# A nanobody interface with a bacterial polyhydroxyalkanoic acid system protein

The target was a bacterial polyhydroxyalkanoic acid system protein.

Target sequence: MPSVNVVVDHSLNRDDAKERIKKLFDKLKEDFQDKISDVNEIWNENHSDFSFKIMGLLMKGRLSVSSSDVRLDGQIPFTALPFKKLIENTIRKEAINLLSE

Starting nanobody, numbered sequentially along its chain: EVQLVESGGGLVQAGGSLRLSCVASGIDIKDDLMAWYRQPPGNERDWVATIYEGHTLYADSVKGRFTVSRDNAKNTLYLQMNSLEPEDTATYYCWDFKERIWGQGTLVTVSS

In silico complex, binder last:
């Protein structure tokens, strides 16, 4: 399956970064609540395994928080490959906003 | 000022066809990720179709019957709906991802 990969650096401590990046999932749910389905997220310490459908695109993957960066490693169906760059740029922009204050 | 305005809805018999339009102003929709959603009476809004550049995706319930397209010269998004069924009855909305805006909607009623 095609991958989507985003890494965003931060200068926060890990717990603060984790708290902020958790808002990414909350914001996604708020913004697209009636337009997204099959939402599943499971946090385990400093990473989250997630899956959901939005606008016909299935995304699944892992969001990891370290002391210096946040990493999203996702997979999308082959039919969504044309959307890869848009997906990555959108995630990067939102993560930067959340981590920068 | 950015606006999306849907039109082309109406009453149609099952098996019939309609073409919906979504005219954009204040934004150039060329190559934008845009989508059609529909809200059946008393129900939540459901995804119907997506277009991004020249790529399209469809909900399983409409695949093969509906076609989304875009006319850049008219700054207009279209939804061609064929082989309509009563279950297609809904208010149809267009949506632009970049501006995160909805249109006002256009009602489609399919009678049996």
């Amino acid at each position: 399956m095609p991958s989507v990969n985003v890494v965003v650096d931060h200068s926060l401590n890990r717990d603060d970064a984790k708290e902020r990046i958790k808002k990414l999932f909350d914001k996604l749910k708020e913004d697209f609540q009636d337009k997204i389905s099959d939402v599943n997220e499971i946090w385990n310490e400093n990473h989250s395994d997630f899956s959901f459908k939005i606008m016909g695109l299935l995304m699944k993957g892992r969001l990891s928080v370290s002391s210096s960066d946040v990493r999203l490693d996702g997979q999308i169906p082959f039919t969504a490959l044309p959307f890869k760059k848009l997906i990555e740029n959108t995630i990067r922009k939102e993560a930067i906003n959340l981590l920068s204050e | 000022e950015v606006q999306l305005v849907e039109s082309g809805g109406g009453l149609v018999q099952a098996g019939g066809s309609l073409r919906l339009s979504c005219v954009a102003s204040g934004i150039d929709i060329k190559d934008d990720l845009m989508a059609w959603y529909r809200q059946p009476p008393g129900n939540e809004r459901d995804w119907v179709a997506t277009i991004y550049e020249g790529h399209t995706l469809y909900a399983d319930s409409v695949k093969g019957r509906f076609t989304v397209s875009r006319d850049n010269a008219k700054n207009t998004l279209y939804l061609q709906m064929n082989s309509l069924e009563p279950e297609d009855t809904a208010t149809y909305y267009c949506w632009d991802f970049k501006e995160r805006i909805w249109g006002q909607g256009t009602l489609v009623t399919v009678s049996s």

All structures and binding outcomes here were predicted, and none was tested by experiment.

## The face over target F32, M55 and F83

The first round introduced L33I/F97E. Binder L33 had rested against target M55, F83 and L86, and binder F97 against target F32 and T90. Once both were replaced, the nanobody became a far weaker binder in the prediction. No reliable pose emerged. A charge beside target F32 may have been costly, but the replacements were not separated.

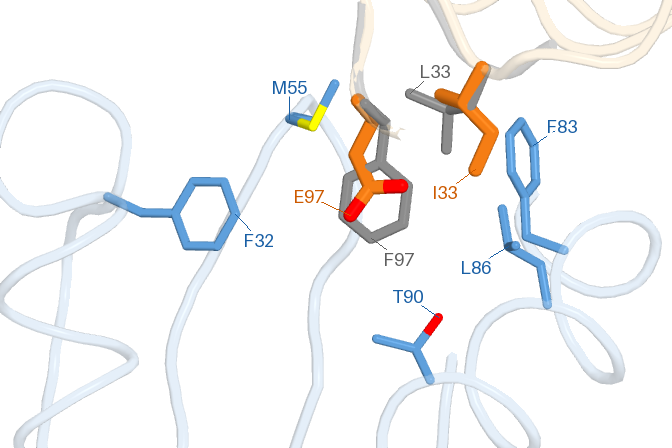
L33I/F97E is overlaid on the earlier pose near target F32, M55 and F83, with old side chains gray, new ones orange and target residues blue. Each close-up shows one of several predicted models, with close polar atoms joined by dashes; the description keeps to bonds found in a majority of the models.

W95F shrank a CDR3 ring that had touched target F32 and M55. This form was predicted to grip less tightly. It could not be placed confidently, so a gap left by the smaller ring was only a possible explanation.

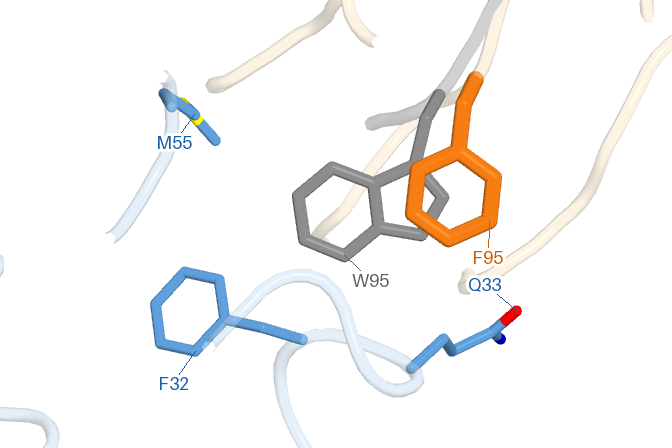
W95F is shown with target F32, Q33 and M55.

Y52K replaced a CDR2 tyrosine lying on target F83 and L86. Computed binding came out much weaker than for the running best. The pose became uncertain, perhaps because a flexible, charged lysine poorly covered this nonpolar helix surface.

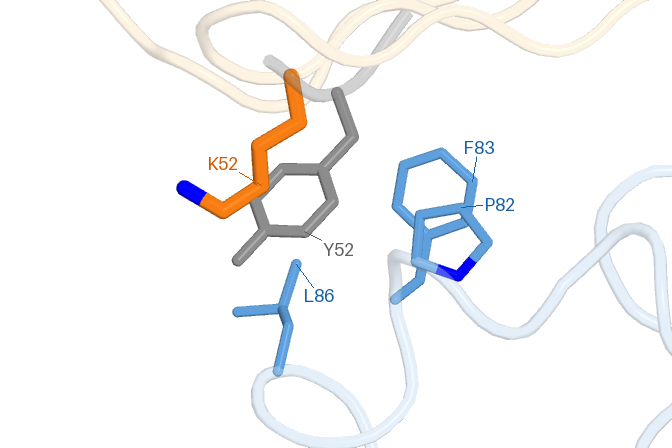
Y52K appears beside target P82, F83 and L86.

E99V removed a CDR3 charge that had no lasting contact with the target. Predicted binding improved, and the replacement was kept. Valine made no steady contact either, so direct interactions did not explain the gain.

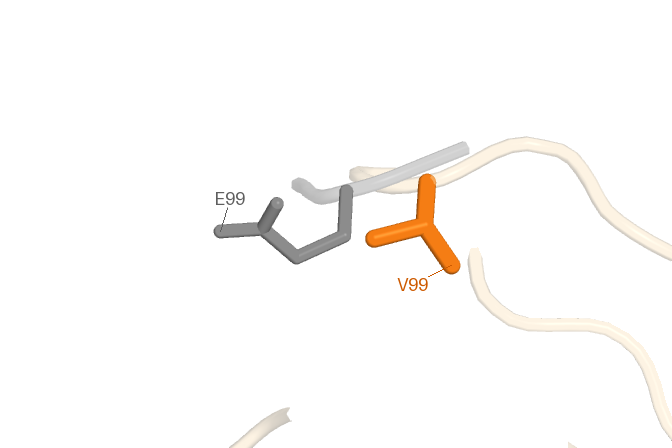
E99V is shown with no target residue near enough to draw.

L33W enlarged the CDR1 leucine over target M55, F83 and L86. In the model, it seemed unfavorable to binding and was dropped. Tryptophan kept those partners and added target L57, while binder W102 gained a hydrogen bond to target D34. These additions left the decline unexplained.

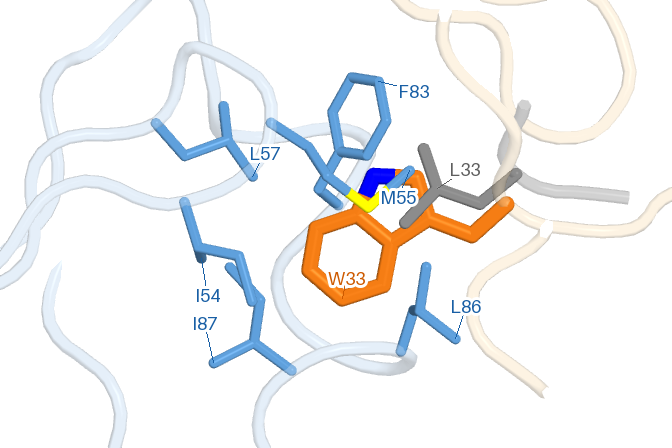
L33W is drawn among target I54, M55, L57, F83 and L86.

H55Y altered the CDR2 histidine that met target P82 and F83. Per the model, binding moved sharply downward from the running best. No dependable pose remained; the longer ring may have been hard to accommodate in this particular design.

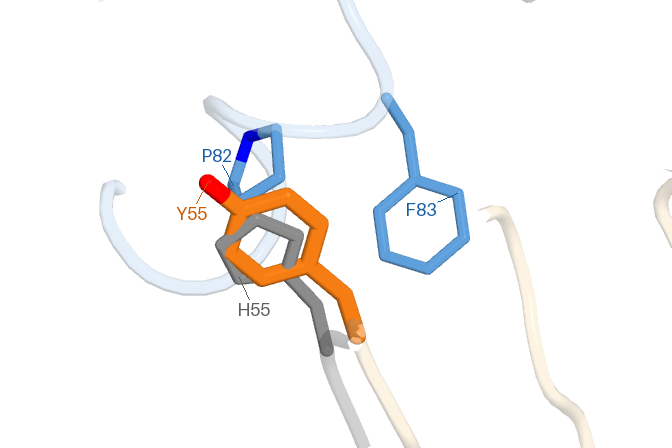
H55Y appears with target P82 and F83.

## The target's K35 loop and neighboring helices

Y52W/W95T changed two binder aromatics: Y52 on target F83 and L86, and W95, by then touching target F32, K35 and M55. With the pair introduced, the design became a tighter predicted binder and the running best. W52 retained the helix contacts, while T95 and the backbone of binder D96 hydrogen-bonded to target K35. Binder W47 and T50 lost their bonds to the target M55 backbone. A broader ring on the helix, a polar partner for the lysine, or both could have helped.

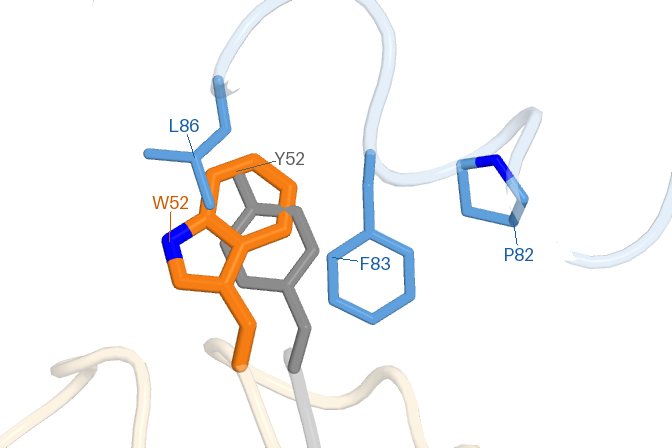
Y52W is shown against target P82, F83 and L86.

F97L replaced a ring that now touched target F32, K35, I54 and M55. The leucine form was expected to grip about as tightly, and was not adopted. It reached only target F32 and M55, but binder L33, A35 and Y37 gained contact with that methionine, possibly compensating.

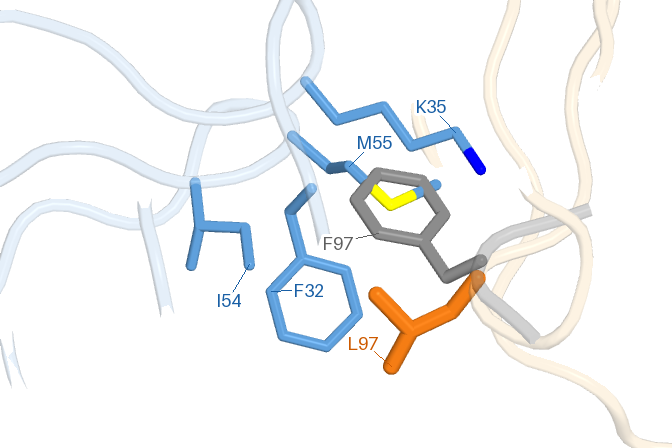
F97L is drawn with target F32, K35, I54 and M55.

The next round tried T50R/R100H. Binder T50 had leaned on target M55 and F83, while binder R100 had formed salt bridges with target E30 and D31. Modelled binding came out far weaker. R50 hydrogen-bonded to the target T79 backbone, but binder H55 and L57 lost target F83, and H100 touched only target F32. Crowding in CDR2 and lost charge pairing were both plausible causes.

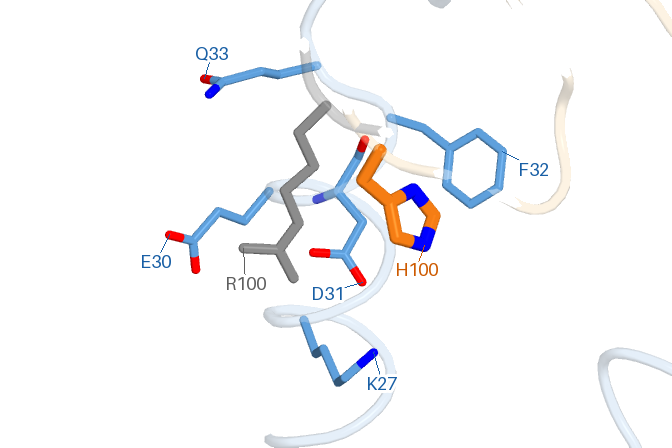
R100H appears near target K27, E30, D31, F32 and Q33.

L57P/F97P replaced binder L57, against target T79 and F83, and binder F97, against target F32, K35, I54 and M55. Predicted binding deteriorated greatly, and no trustworthy pose was found. Proline restricts the backbone and lacks an amide hydrogen, so either loop might have been distorted.

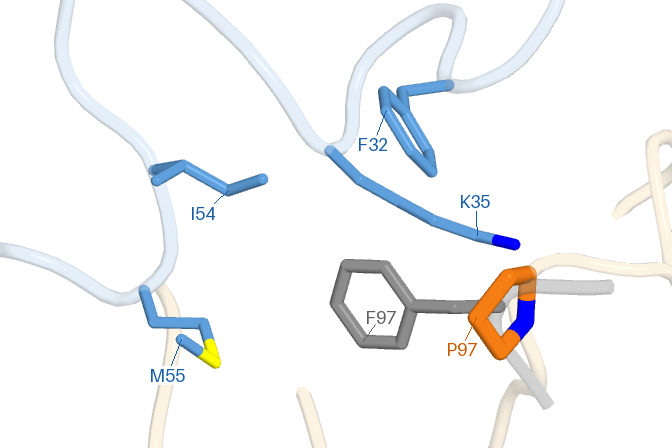
F97P is superimposed on the earlier pose beside target F32, K35, I54 and M55.

L33W/T95N changed binder L33, now touching target F83 and L86, and binder T95, hydrogen-bonded to target K35. The pair seemed favorable to computed binding and was carried forward. W33 spread across target F32, I54, M55, L57 and L86, N95 kept the lysine bond, and binder T50 regained its bond to the target M55 backbone. Since L33W alone had fared worse earlier, removing the bulky binder W95 may have made room for it, although asparagine could also have supplied the gain.

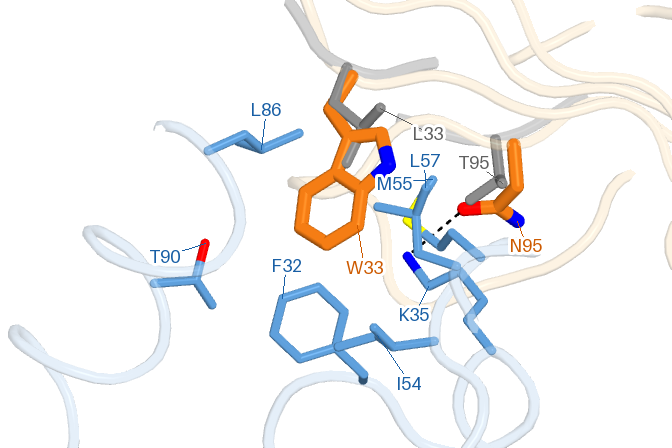
L33W/T95N is shown among target F32, K35, I54, M55, L57 and L86.

## CDR2 along target T79, P82 and F83

H55Y/N95T replaced the histidine on target P82 and F83 and the asparagine bonded to target K35. Per the model, binding fell steeply. T95 preserved the bond, but Y55 touched only target T79, binder T50 lost target F83, and binder W52 lost target L86. This suggested that CDR2 had shifted on the helix.

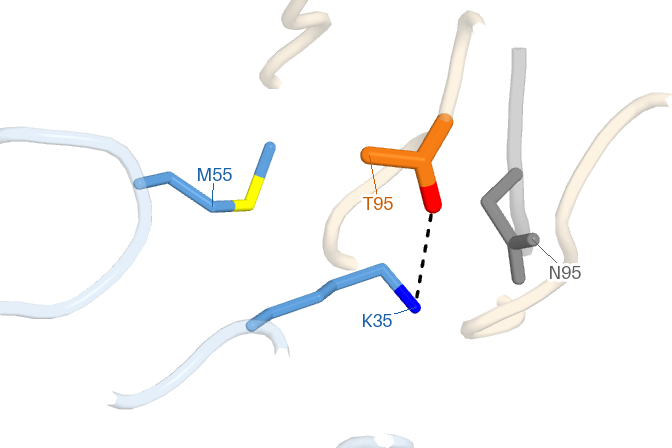
N95T appears with target K35 and M55.

L57A shortened the binder leucine spanning target L57, T79 and F83. Once it was introduced, the nanobody became a much weaker predicted binder. Alanine merely grazed target T79, and binder H55 lost target F83. The leucine's bulk probably both filled this hydrophobic patch and supported neighboring contacts.

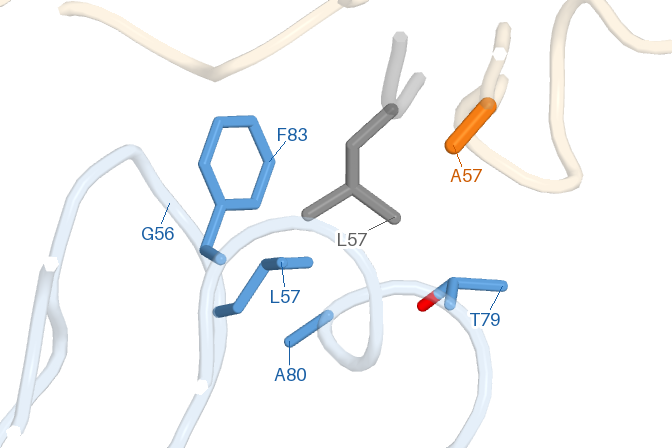
Binder L57A is drawn near target L57, T79 and F83.

I29G/H55Y changed a CDR1 isoleucine without stable target contacts and, again, the histidine on target P82 and F83. This form gripped about as tightly in the model and was not kept. G29 made no steady contact, Y55 retained both partners, and binder W47 bonded to the target M55 backbone. Tyrosine's fit thus appeared to depend on context, perhaps eased here by a more flexible CDR1.

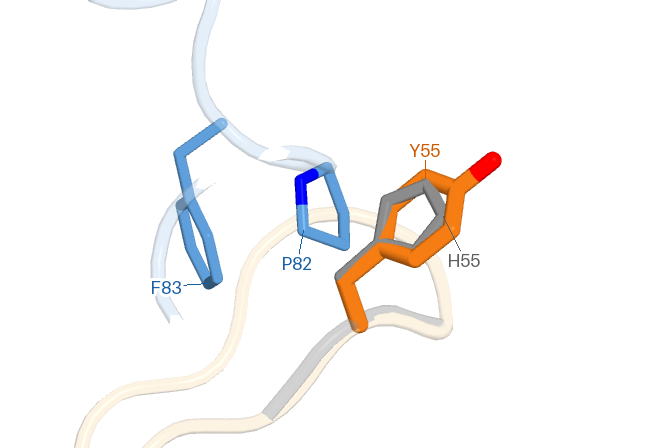
H55Y is shown beside target P82 and F83.

## CDR3 and CDR2 around target M55

F97H replaced a phenylalanine whose only remaining partner was target M55. Predicted binding came out stronger, giving a new running best. Histidine touched target F32 as well as M55, binder W47 bonded to the target M55 backbone, and binder R100 reached target Q33. A smaller, more polar ring may have suited this border between nonpolar and charged surface.

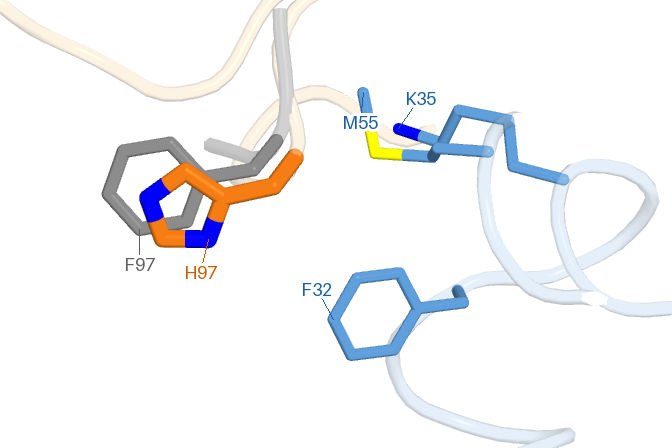
F97H appears among target F32, K35 and M55.

T50L/H97Y altered binder T50, which bonded to the target M55 backbone and touched target F83, and binder H97, on target F32 and M55. Computed binding deteriorated severely. Y97 kept the histidine's partners and L50 met target G56, L57 and F83, but binder positions 47 and 50 both lost their hydrogen bonds. Leucine may have buried a backbone group without satisfying it, though a cost from tyrosine was not excluded.

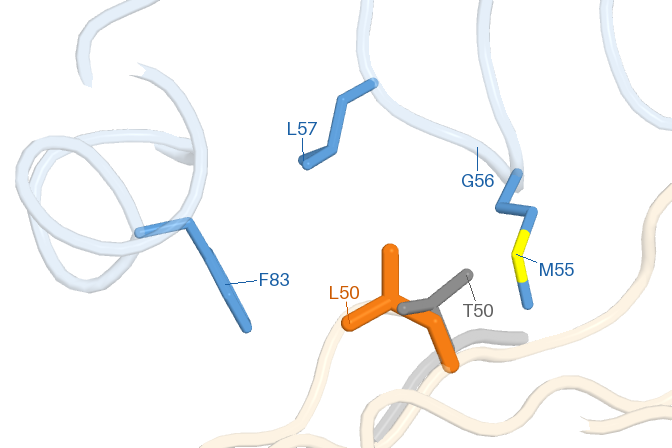
T50L is drawn with target M55, G56, L57 and F83.

L57Y/V99G replaced the binder leucine on target L57, T79 and F83, and the valine whose backbone now bonded to target K35. In the prediction, the pair seemed highly unfavorable to binding. The variant had no convincing pose. Tyrosine might have been too large, or glycine might have loosened CDR3.

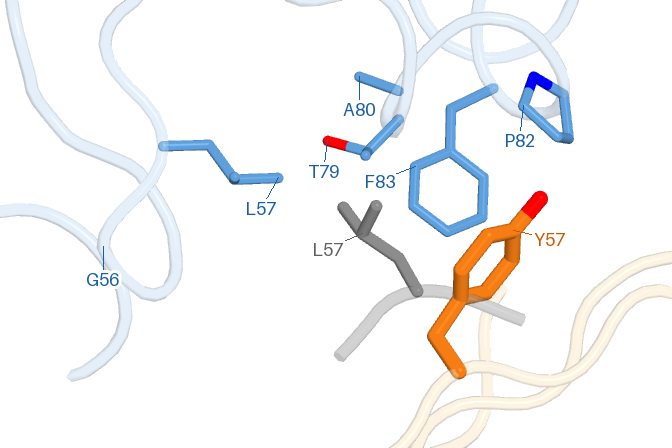
Binder L57Y appears near target L57, T79, P82 and F83.

D96W changed another CDR3 residue that met target K35 through its backbone. Modelled binding moved far downward. That bond survived, and the backbone of binder H97 also bonded to the lysine, so the contacts offered no explanation. The aspartate may have helped shape the loop.

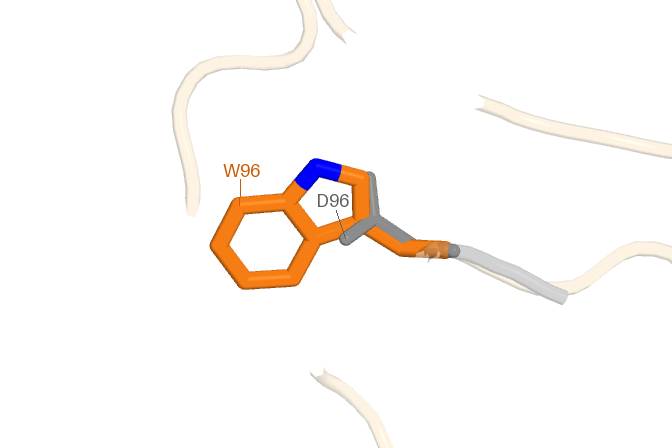
D96W is shown with no target residue close enough to include.

T56S/L57P replaced a binder threonine that only brushed target F83 and the adjacent leucine on target L57, T79 and F83. With both introduced, the design became a far weaker predicted binder. S56 had no persistent contact, P57 lost target T79, and binder W33 lost target L57. Proline's short reach or backbone constraint was a likely cause, but was not isolated.

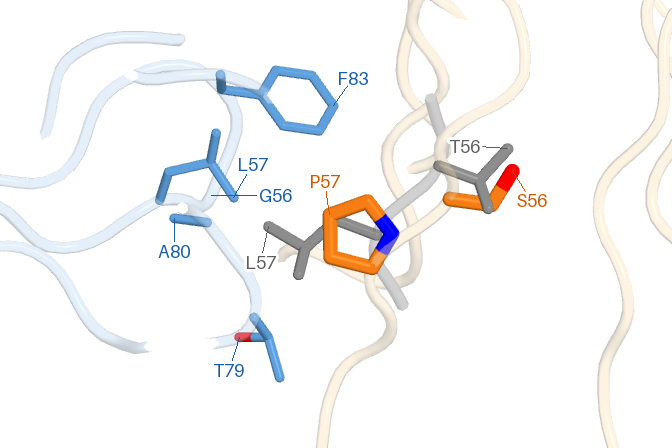
Binder T56S/L57P is drawn beside target G56, L57, T79 and F83.

## The whole interface

The best design emerged from the F97H round. It carried L33W/Y52W/W95N/F97H/E99V and was predicted to bind far better than the start, in a confidently modelled pose.

Final sequence: EVQLVESGGGLVQAGGSLRLSCVASGIDIKDDWMAWYRQPPGNERDWVATIWEGHTLYADSVKGRFTVSRDNAKNTLYLQMNSLEPEDTATYYCNDHKVRIWGQGTLVTVSS

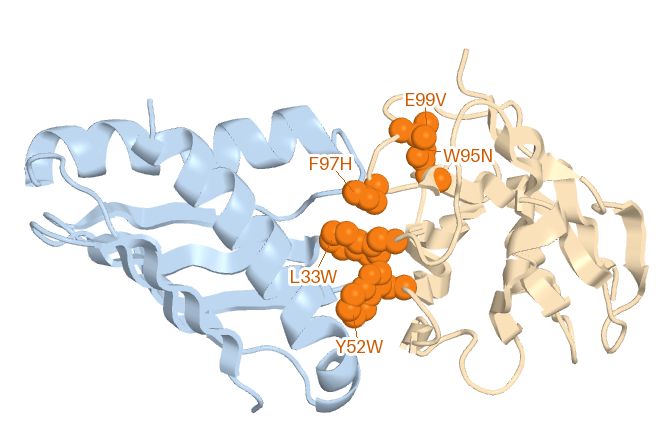
The final complex shows the target in pale blue and the binder in pale orange, with side chains changed from the start as orange spheres.

The predictions favored hydrophobic cover for the target surface around M55, L57, F83 and L86, supplied by binder tryptophans at 33 and 52 and leucine at 57. Tryptophan at 33 was favored only in a design with a small polar residue at 95. Histidines suited the flanks, at binder 55 against target P82 and F83 and at binder 97 against target F32 and M55.

They also favored polar partners around this core. Binder W47 and T50 bonded to the target M55 backbone, while binder N95 and the backbones of D96 and V99 held target K35. Binder R45 and R100 paired with target D34 and D31, respectively.

The choices predicted to be worth avoiding were lysine at binder 52, alanine at 57, tryptophan at 96 and, in most settings, tyrosine at 55. Loop prolines, larger residues at 50 and loss of R100 also accompanied large predicted declines, though only as parts of paired replacements.